Mutating a nanobody against a phage DnaA-like domain

The target was the chromosomal replication initiator DnaA C-terminal domain-containing protein from Caudoviricetes, or possibly one domain of it. The binder was a nanobody (VHH) of 124 residues, numbered here sequentially along the chain. All structures and binding effects described below were computed rather than measured.

Target sequence: MNCQKLKNDFINMKDKTLKEVCDILRKYDMNWEISLSYFVAGLFGVDRADMLSKDRSKDIVYARWFYWYVLREVCKKDYETIAQEVSIDDAIFVTSSIYQGISNMQELISSNSFYRDKWMIVKSMVSLKKPA

Starting design: QVQLVESGGGSVQAGGSLRLSCAASGSNLNFLLTAWFRQAPGKGREGVAVIGVQPMYADAVKGRFTISQDNAKNTLYLQMNSLKPEDTAMYYCAADSYNSTSTGDGEYSFFDYWGQGTQVTVSS

The predicted pose of the binder on its target:
Amino acid sequence: MNCQKLKNDFINMKDKTLKEVCDILRKYDMNWEISLSYFVAGLFGVDRADMLSKDRSKDIVYARWFYWYVLREVCKKDYETIAQEVSIDDAIFVTSSIYQGISNMQELISSNSFYRDKWMIVKSMVSLKKPA
Amino acid sequence: QVQLVESGGGSVQAGGSLRLSCAASGSNLNFLLTAWFRQAPGKGREGVAVIGVQPMYADAVKGRFTISQDNAKNTLYLQMNSLKPEDTAMYYCAADSYNSTSTGDGEYSFFDYWGQGTQVTVSS
């Protein structure tokens, strides 16, 4: 895998259609263990660094909540562990914020096809992950 | 409750082709995330192909296998071309709803409905 090519494909994700995003994700050997944060940022078409920061822009916040939701539902991490792992440098997230963001995203997935389709893509990618 | 029944398995020489079918009842497949999994003896169950938003494939089968769905027949298919001995496994049809959350470990833990499986044997 060419690391610079991977970075280039993910740089301009924010303006791509869902089909185009899925095509780029399939292009790389989608053992998505490369990085969940890169995968989710690409899926939402947002800057990964912004998603991991305390940026309060609506689109960034929703991508961040989705990333936490994936850590909870796919990686089976509890809220305290997620809070510790996603608090990097001066971007500190407390456990109650993690719980609320994940709860909000669960509601969005249940009621909004935009988020439901993205969750389905994650489940599809996880289902194709090579067994250990 | 969804019921899934696989068919079309069998024995074939390396390089050959098979087409697996999965007939569904109890719900329309277009409301479900659908997939083919396989399990070789002594190995874990692994995802082969999935249809949700669009078809996706495991690396080992890309370019050789095609997943498709006939909504009028409520049937999921796996066209398997250029078969190799390492494709030998029990193949399972699986389905899950779009709103389901994880209930266990690993990628197949999202799938609530499973068929009984159909054996594919590829001889060299």
């Amino acid at each position: 895998m060419n690391c610079q090519k991977l970075k280039n494909d993910f740089i301009n994700m924010k303006d791509k259609t869902l089909k185009e995003v899925c095509d780029i994700l399939r292009k790389y050997d989608m053992n998505w263990e490369i990085s969940l944060s890169y995968f989710v940022a690409g899926l939402f078409g947002v800057d990964r660094a912004d998603m991991l920061s305390k940026d309060r822009s609506k689109d960034i916040v929703y991508a961040r909540w989705f990333y936490w939701y994936v850590l909870r539902e796919v990686c089976k991490k509890d809220y305290e562990t997620i809070a510790q792992e996603v608090s990097i440098d001066d971007a500190i997230f407390v456990t109650s914020s993690i719980y609320q963001g994940i709860s909000n995203m669960q509601e969005l997935i249940s009621s909004n096809s935009f988020y439901r389709d993205k969750w389905m893509i994650v489940k599809s990618m996880v289902s194709l992950k090579k067994p250990a | 409750q969804v019921q899934l029944v696989e068919s079309g398995g069998g024995s074939v020489q390396a390089g050959g082709s098979l087409r697996l079918s999965c007939a569904a009842s109890g719900s329309n497949l277009n409301f479900l995330l659908t997939a083919w999994f396989r399990q070789a003896p002594g190995k874990g169950r692994e995802g082969v192909a999935v249809i949700g938003v669009q078809p996706m494939y495991a690396d080992a089968v890309k370019g050789r296998f095609t997943i498709s769905q006939d909504n009028a027949k409520n049937t999921l298919y796996l066209q398997m071309n250029s078969l190799k001995p390492e494709d030998t496994a029990m193949y399972y049809c699986a389905a899950d709803s779009y709103n389901s959350t994880s209930t266990g470990d690993g990628e197949y833990s999202f799938f609530d409905y499973w068929g009984q499986g159909t054996q594919v044997t590829v001889s060299s």

The starting design sat mainly against the helical stretch of the target from Arg116 to Leu128. In CDR1, Leu33 rested on target Met120 and Lys123. In CDR2, Val50 lay against target Ser124 and Leu128, Val53 against Leu18, Asp117 and Ile121, and Met56 against Arg26 and Met125. CDR3 supplied a salt bridge from Asp96 to target Lys123, several hydrogen bonds, and the aromatic rings of Tyr98, Phe110 and Phe111.

Each trial mutated the best design so far, called the reference, and was compared with it. The starting design was the first reference.

Trial 1. L33Y/G52L enlarged two binder residues: Leu33, which lay on target Met120 and Lys123, and Gly52, which only grazed Met120. Of the two designs, the reference was predicted to be the better binder by far. The variant could not be placed on the target with confidence, so it offered no contacts to examine. Added bulk near Met120 may have crowded the interface, but the effects of the two mutations could not be separated.

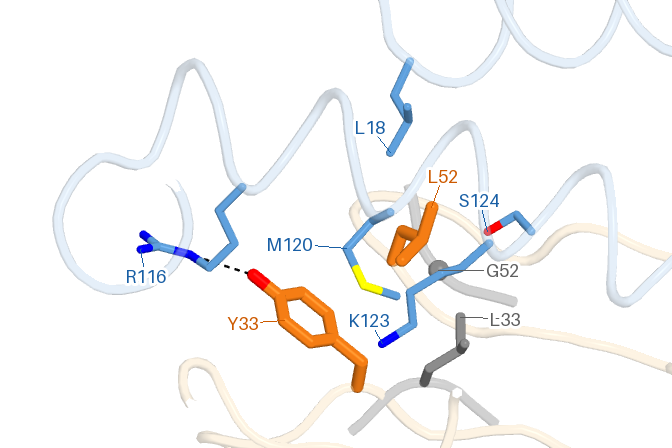
L33Y/G52L is shown near target Met120, Lys123 and Ser124, with old side chains in gray, new ones in orange and target residues in blue. These views use one predicted model apiece and draw its polar contacts as dashes; the text counts only contacts that most of the models share.

Trial 2. T34M/E107P changed Thr34 in CDR1, which had no steady target contact, and Glu107 in CDR3, which brushed target Lys130. With the pair in place, the binder was predicted to outbind the reference. Pro107 packed against target Ser127, while Met34 still made no steady contact. Binder Leu32 also settled onto target Met120 as Tyr98 left it. Proline restricts the backbone and may have steadied CDR3, although Met34 could have helped from within the nanobody. This variant became the reference.

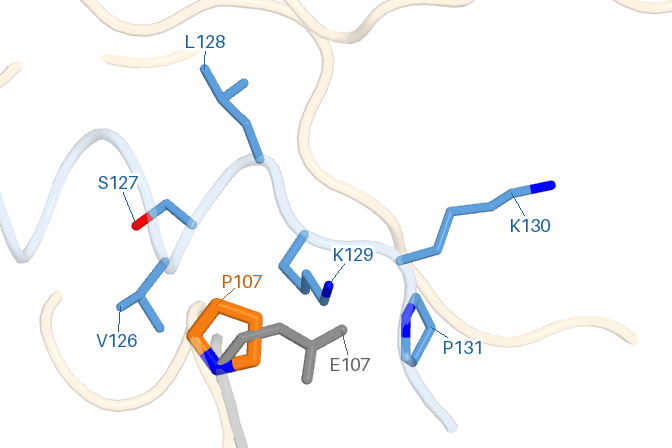
E107P is shown beside the target segment from Val126 to Pro131.

Trial 3. L33S/Y57D replaced Leu33, on target Met120 and Lys123, and Tyr57 in CDR2, which had a backbone hydrogen bond with target Arg26. The change sharply decreased the binder's predicted affinity. Asp57 kept the hydrogen bond and added a salt bridge to Arg26, but Ser33 hardly reached Met120. Binder Leu32 and Val53 also lost their packing on Met120, and Tyr98 came off target Arg116. The loss of nonpolar cover around the methionine probably outweighed the new charge pair, and the reference was kept.

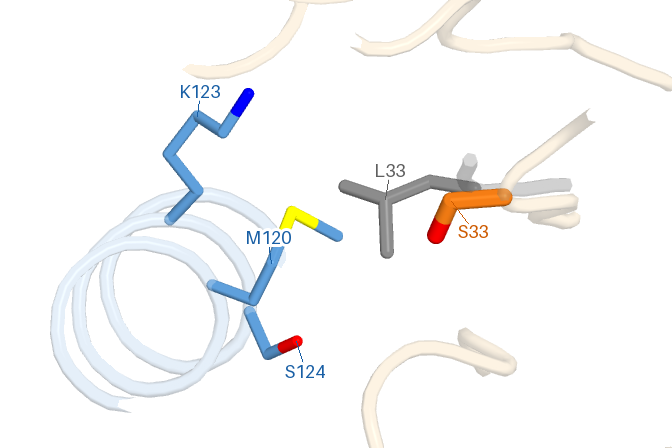
L33S is shown with target Met120, Lys123 and Ser124.

Trial 4. G52E/D59T altered CDR2 at Gly52, in faint contact with target Met120, and at Asp59, which formed a salt bridge with target Arg26. The computed outcome was a strongly destabilized complex. No reliable binding pose emerged. Threonine could not have kept the salt bridge, and glutamate would have brought bulk and charge close to a nonpolar side chain. Either could have been responsible, and neither was carried forward.

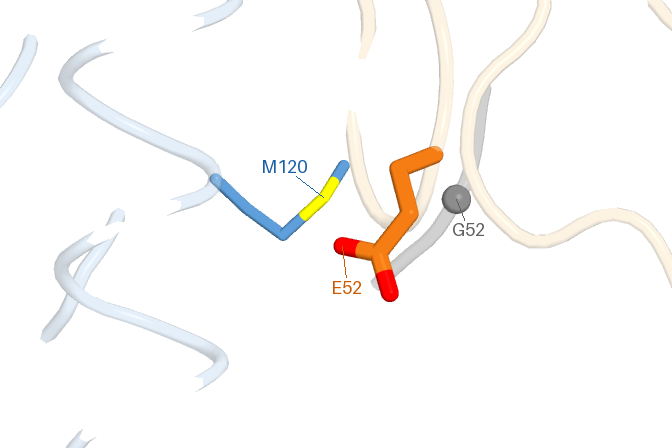
G52E is shown next to target Met120.

Trial 5. P107D/F110I changed two CDR3 residues: Pro107, which sat on target Ser127, and Phe110, whose ring lay against target Trp119, Lys123 and Val126. Between variant and reference, the predictions favored the reference by a wide margin. The model again gave no trustworthy pose. Aspartate lacks the rigidity of proline, and isoleucine, though hydrophobic, lacks a broad flat face, so both mutations may have loosened the fit of the loop.

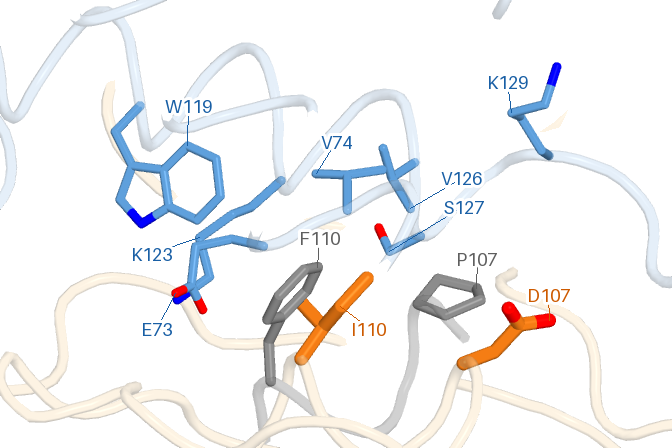
P107D/F110I is shown with target residues including Trp119, Lys123, Val126 and Ser127.

Trial 6. L33P/S102H replaced Leu33, still on target Met120 and Lys123, and Ser102 in CDR3, which was hydrogen-bonded to target Lys76. So modified, the binder was expected to underperform the reference. Pro33 held on to Met120 but not Lys123, and His102 made only glancing contact with Lys76. Binder Leu32 left Met120, and Tyr57 lost its hydrogen bond with target Arg26. Each mutated site had given up an interaction, so the cost may have been shared. The reference stayed.

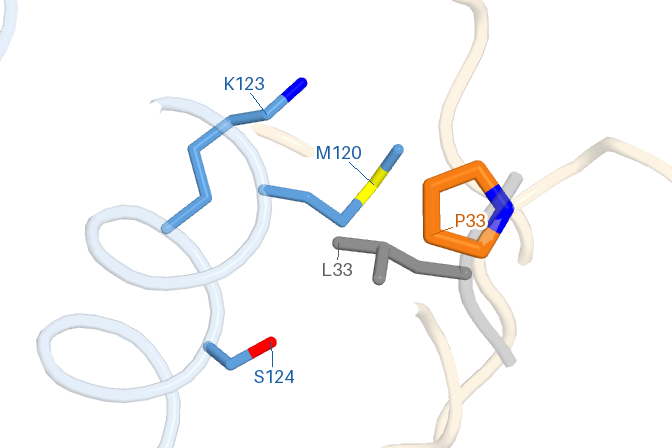
L33P is shown alongside target Met120, Lys123 and Ser124.

Trial 7. D59Q/F110T removed the charge of Asp59, paired with target Arg26, and the ring of Phe110, set against target Trp119, Lys123 and Val126. This change lowered the modelled affinity. Gln59 scarcely met Arg26. Thr110 packed on Lys123 and formed hydrogen bonds with it, but no longer packed on Trp119 or Val126. Elsewhere, binder Met56 traded target Ser124 for Arg26, Tyr108 reached target Lys129, and Leu32 left Met120. The new contacts apparently did not make up for the lost ring and salt bridge, and the variant was dropped.

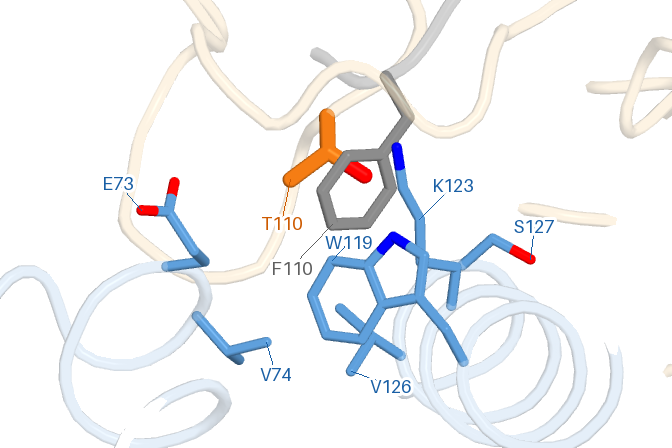
F110T is shown with target residues including Trp119, Lys123 and Val126.

Trial 8. D96E/F110Y lengthened Asp96, the salt-bridge partner of target Lys123, and added a hydroxyl to Phe110, which lay on target Trp119, Lys123 and Val126. The predicted outcome was a more stable complex. Glu96 preserved the salt bridge, and Tyr110 stayed on Lys123 and Val126, though not Trp119. Binder Met56 gained packing on target Ile121, and Phe111 on Ser127. Binder Val53, Tyr98 and Ser102 lost their contacts with target Met120, Arg116 and Lys76, respectively.

These mixed changes did not clearly explain the gain. A longer acid and a more polar ring may have suited the lysine, with its nonpolar stem and charged tip. Both mutations entered the reference.

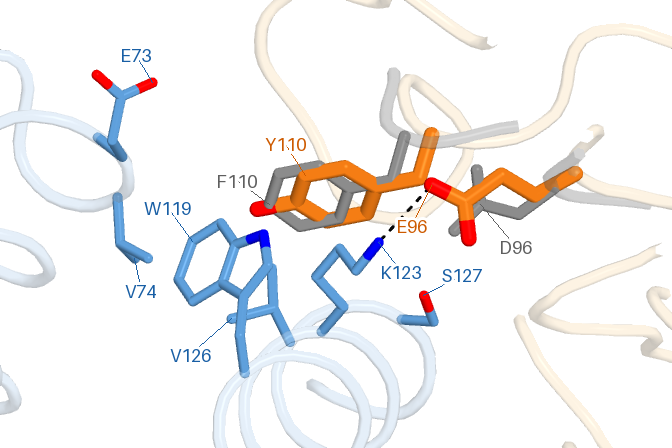
D96E/F110Y is shown with target residues including Trp119, Lys123 and Val126.

Trial 9. V50M put a longer side chain in place of Val50, which nestled against target Ser124 and Leu128. Of the two designs, the much better predicted binder was the reference. No confident placement was found for the variant, and here a single mutation was responsible. Both residues are nonpolar, so the likely problem was shape: the space against the helix seemed to fit a compact valine but not the reach of methionine.

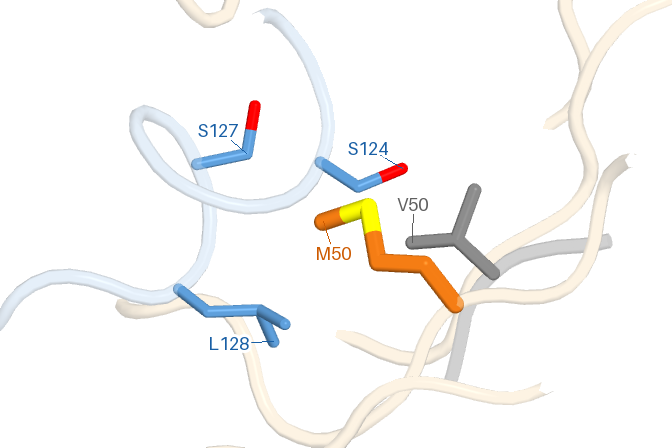
V50M is shown facing target Ser124, Ser127 and Leu128.

Trial 10. Y57L exchanged the ring of Tyr57, by then only skimming target Arg26 and Leu128, for an aliphatic side chain. With Y57L in place, the binder was predicted to roughly match the reference. Leu57 had a backbone hydrogen bond with Arg26, and binder Val53 regained its packing on target Met120. The tyrosine ring had probably contributed little, and the added contacts brought no clear advantage, so Tyr57 was retained.

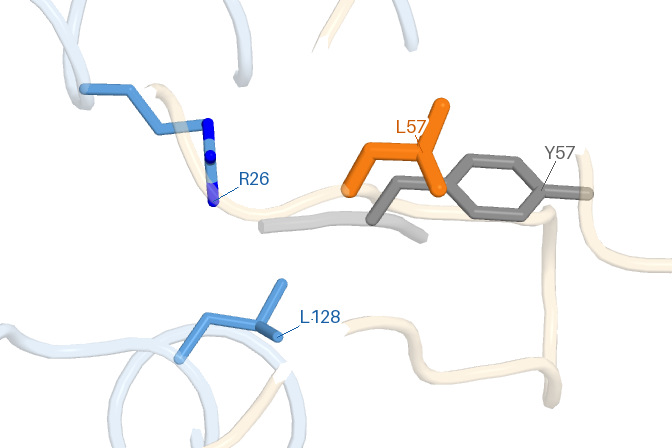
Y57L is shown near target Arg26 and Leu128.

Trial 11. Y57H placed a smaller, polar ring at the same binder position, where Tyr57 lightly touched target Arg26 and Leu128. The change left the computed affinity about the same. His57 also had a backbone hydrogen bond with Arg26, and binder Val53 again packed on target Met120. Three quite different side chains had now fared alike, which suggested a tolerant position at the edge of the interface. The reference was unchanged.

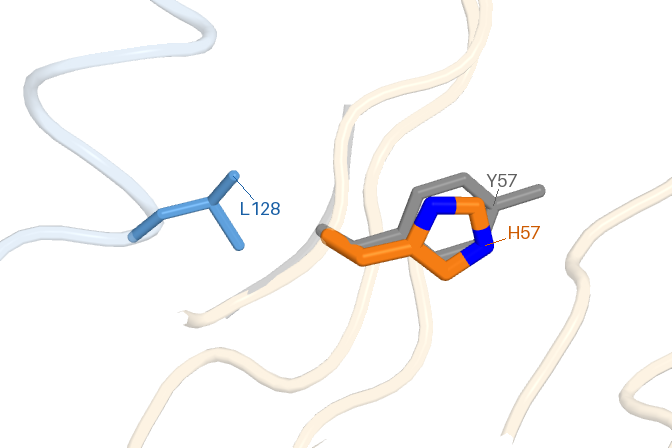
Y57H is shown near target Leu128.

Trial 12. F111Y added a hydroxyl to Phe111 in CDR3, whose ring rested on target Ser127. In the predictions, this stabilized the complex. Tyr111 kept the packing and added a hydrogen bond to Ser127. Binder Pro107 extended its contact to target Val126, while Met56 lost Ile121. Tyrosine probably helped by giving the serine a polar partner without sacrificing the aromatic surface. The variant became the reference.

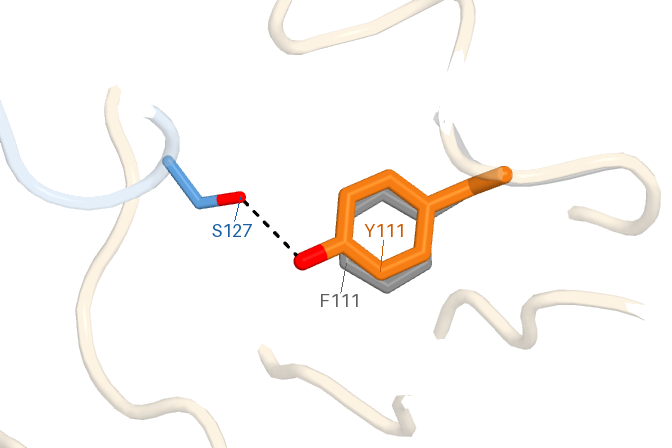
F111Y is shown with target Ser127.

Trial 13. L33F substituted an aromatic ring for Leu33, which packed on target Met120 and Lys123. The reference was by far the better binder of the two in the model. Yet Phe33 touched the same two residues, and binder Met56 even gained contact with target Leu128, so the contacts did not account for the drop. Taken with the tyrosine, serine and proline variants, this isolated mutation suggested that the site preferred the particular size and shape of leucine. Leu33 stayed.

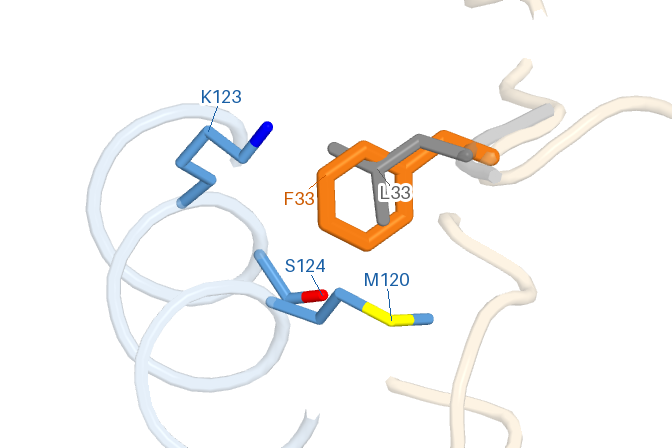
L33F is shown against target Met120, Lys123 and Ser124.

Trial 14. L32M/S102T changed Leu32 in CDR1, which leaned on target Met120, and Ser102, now only marginally in contact with target Glu73. With both in place, the binder was predicted to fall far short of the reference. Neither new residue held a steady target contact. Binder Pro107 lost its packing on target Val126, although Met56 picked up Cys22. Thinner cover over Met120 was a plausible cause, but an effect of Thr102 on the shape of CDR3 could not be excluded. The reference was kept.

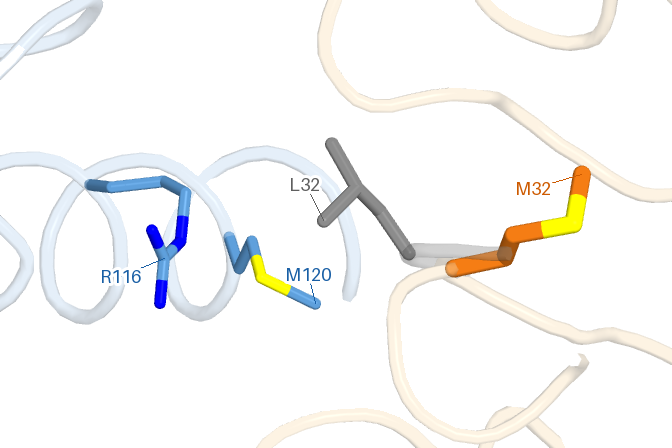
L32M is shown near target Arg116 and Met120.

Trial 15. D59S/P107A replaced Asp59, which at this stage just grazed target Arg26, and Pro107, which lay on target Val126 and Ser127. The change decreased the expected affinity. Ser59 had no steady target contact, while Ala107 kept both of the proline's partners, so the contacts explained little. A more flexible CDR3 or the loss of a negative charge near Arg26 may have been the cost. Neither mutation was adopted.

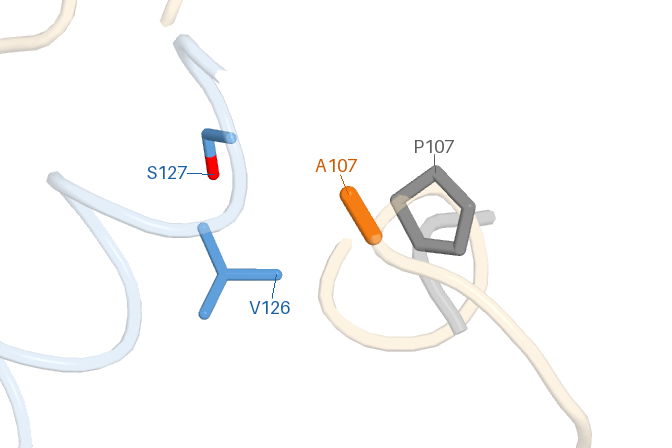
P107A is shown with target Val126 and Ser127.

The best design overall came from trial 12 and carried T34M/D96E/E107P/F110Y/F111Y. It had a confidently modelled interface and was predicted to bind far better than the starting design.

Final design: QVQLVESGGGSVQAGGSLRLSCAASGSNLNFLLMAWFRQAPGKGREGVAVIGVQPMYADAVKGRFTISQDNAKNTLYLQMNSLKPEDTAMYYCAAESYNSTSTGDGPYSYYDYWGQGTQVTVSS

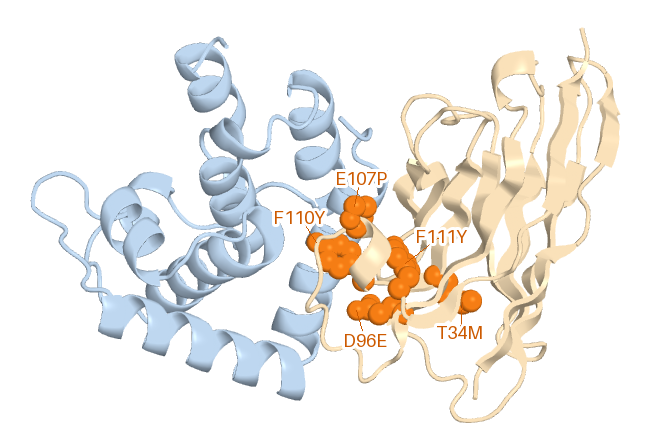
The whole final complex is shown with the target in pale blue, the binder in pale orange and the side chains that differ from the start as orange spheres.

The predictions favored a binder that fitted closely along the target helix from Met120 to Leu128. On the CDR1 side, that meant leucines at binder positions 32 and 33 over target Met120, with Leu33 also reaching Lys123. In CDR2, it meant a compact Val50 against target Ser124 and Leu128, with Val53 and Met56 covering Ile121 and Met125.

In CDR3, the favored arrangement was an acid at position 96 paired with target Lys123, an aromatic ring at 110 over Lys123 and Val126, and a proline at 107 on Val126 and Ser127. Tyrosine at 111 both packed on Ser127 and hydrogen-bonded to it, and it was the only gain traced to a single mutation. Met34 accompanied an improvement, but its own role remained unknown.

The clearest things to avoid, by these predictions, were phenylalanine at binder position 33 and methionine at 50. Variants that enlarged Gly52, removed the ring at 110, or replaced Leu32, Asp59, Ser102 or Pro107 also fared worse, though always with a second mutation present. Position 57 accepted leucine or histidine without clear gain or loss. One possible weakness remained untested: binder Lys62 sat close to the like charge of target Arg26.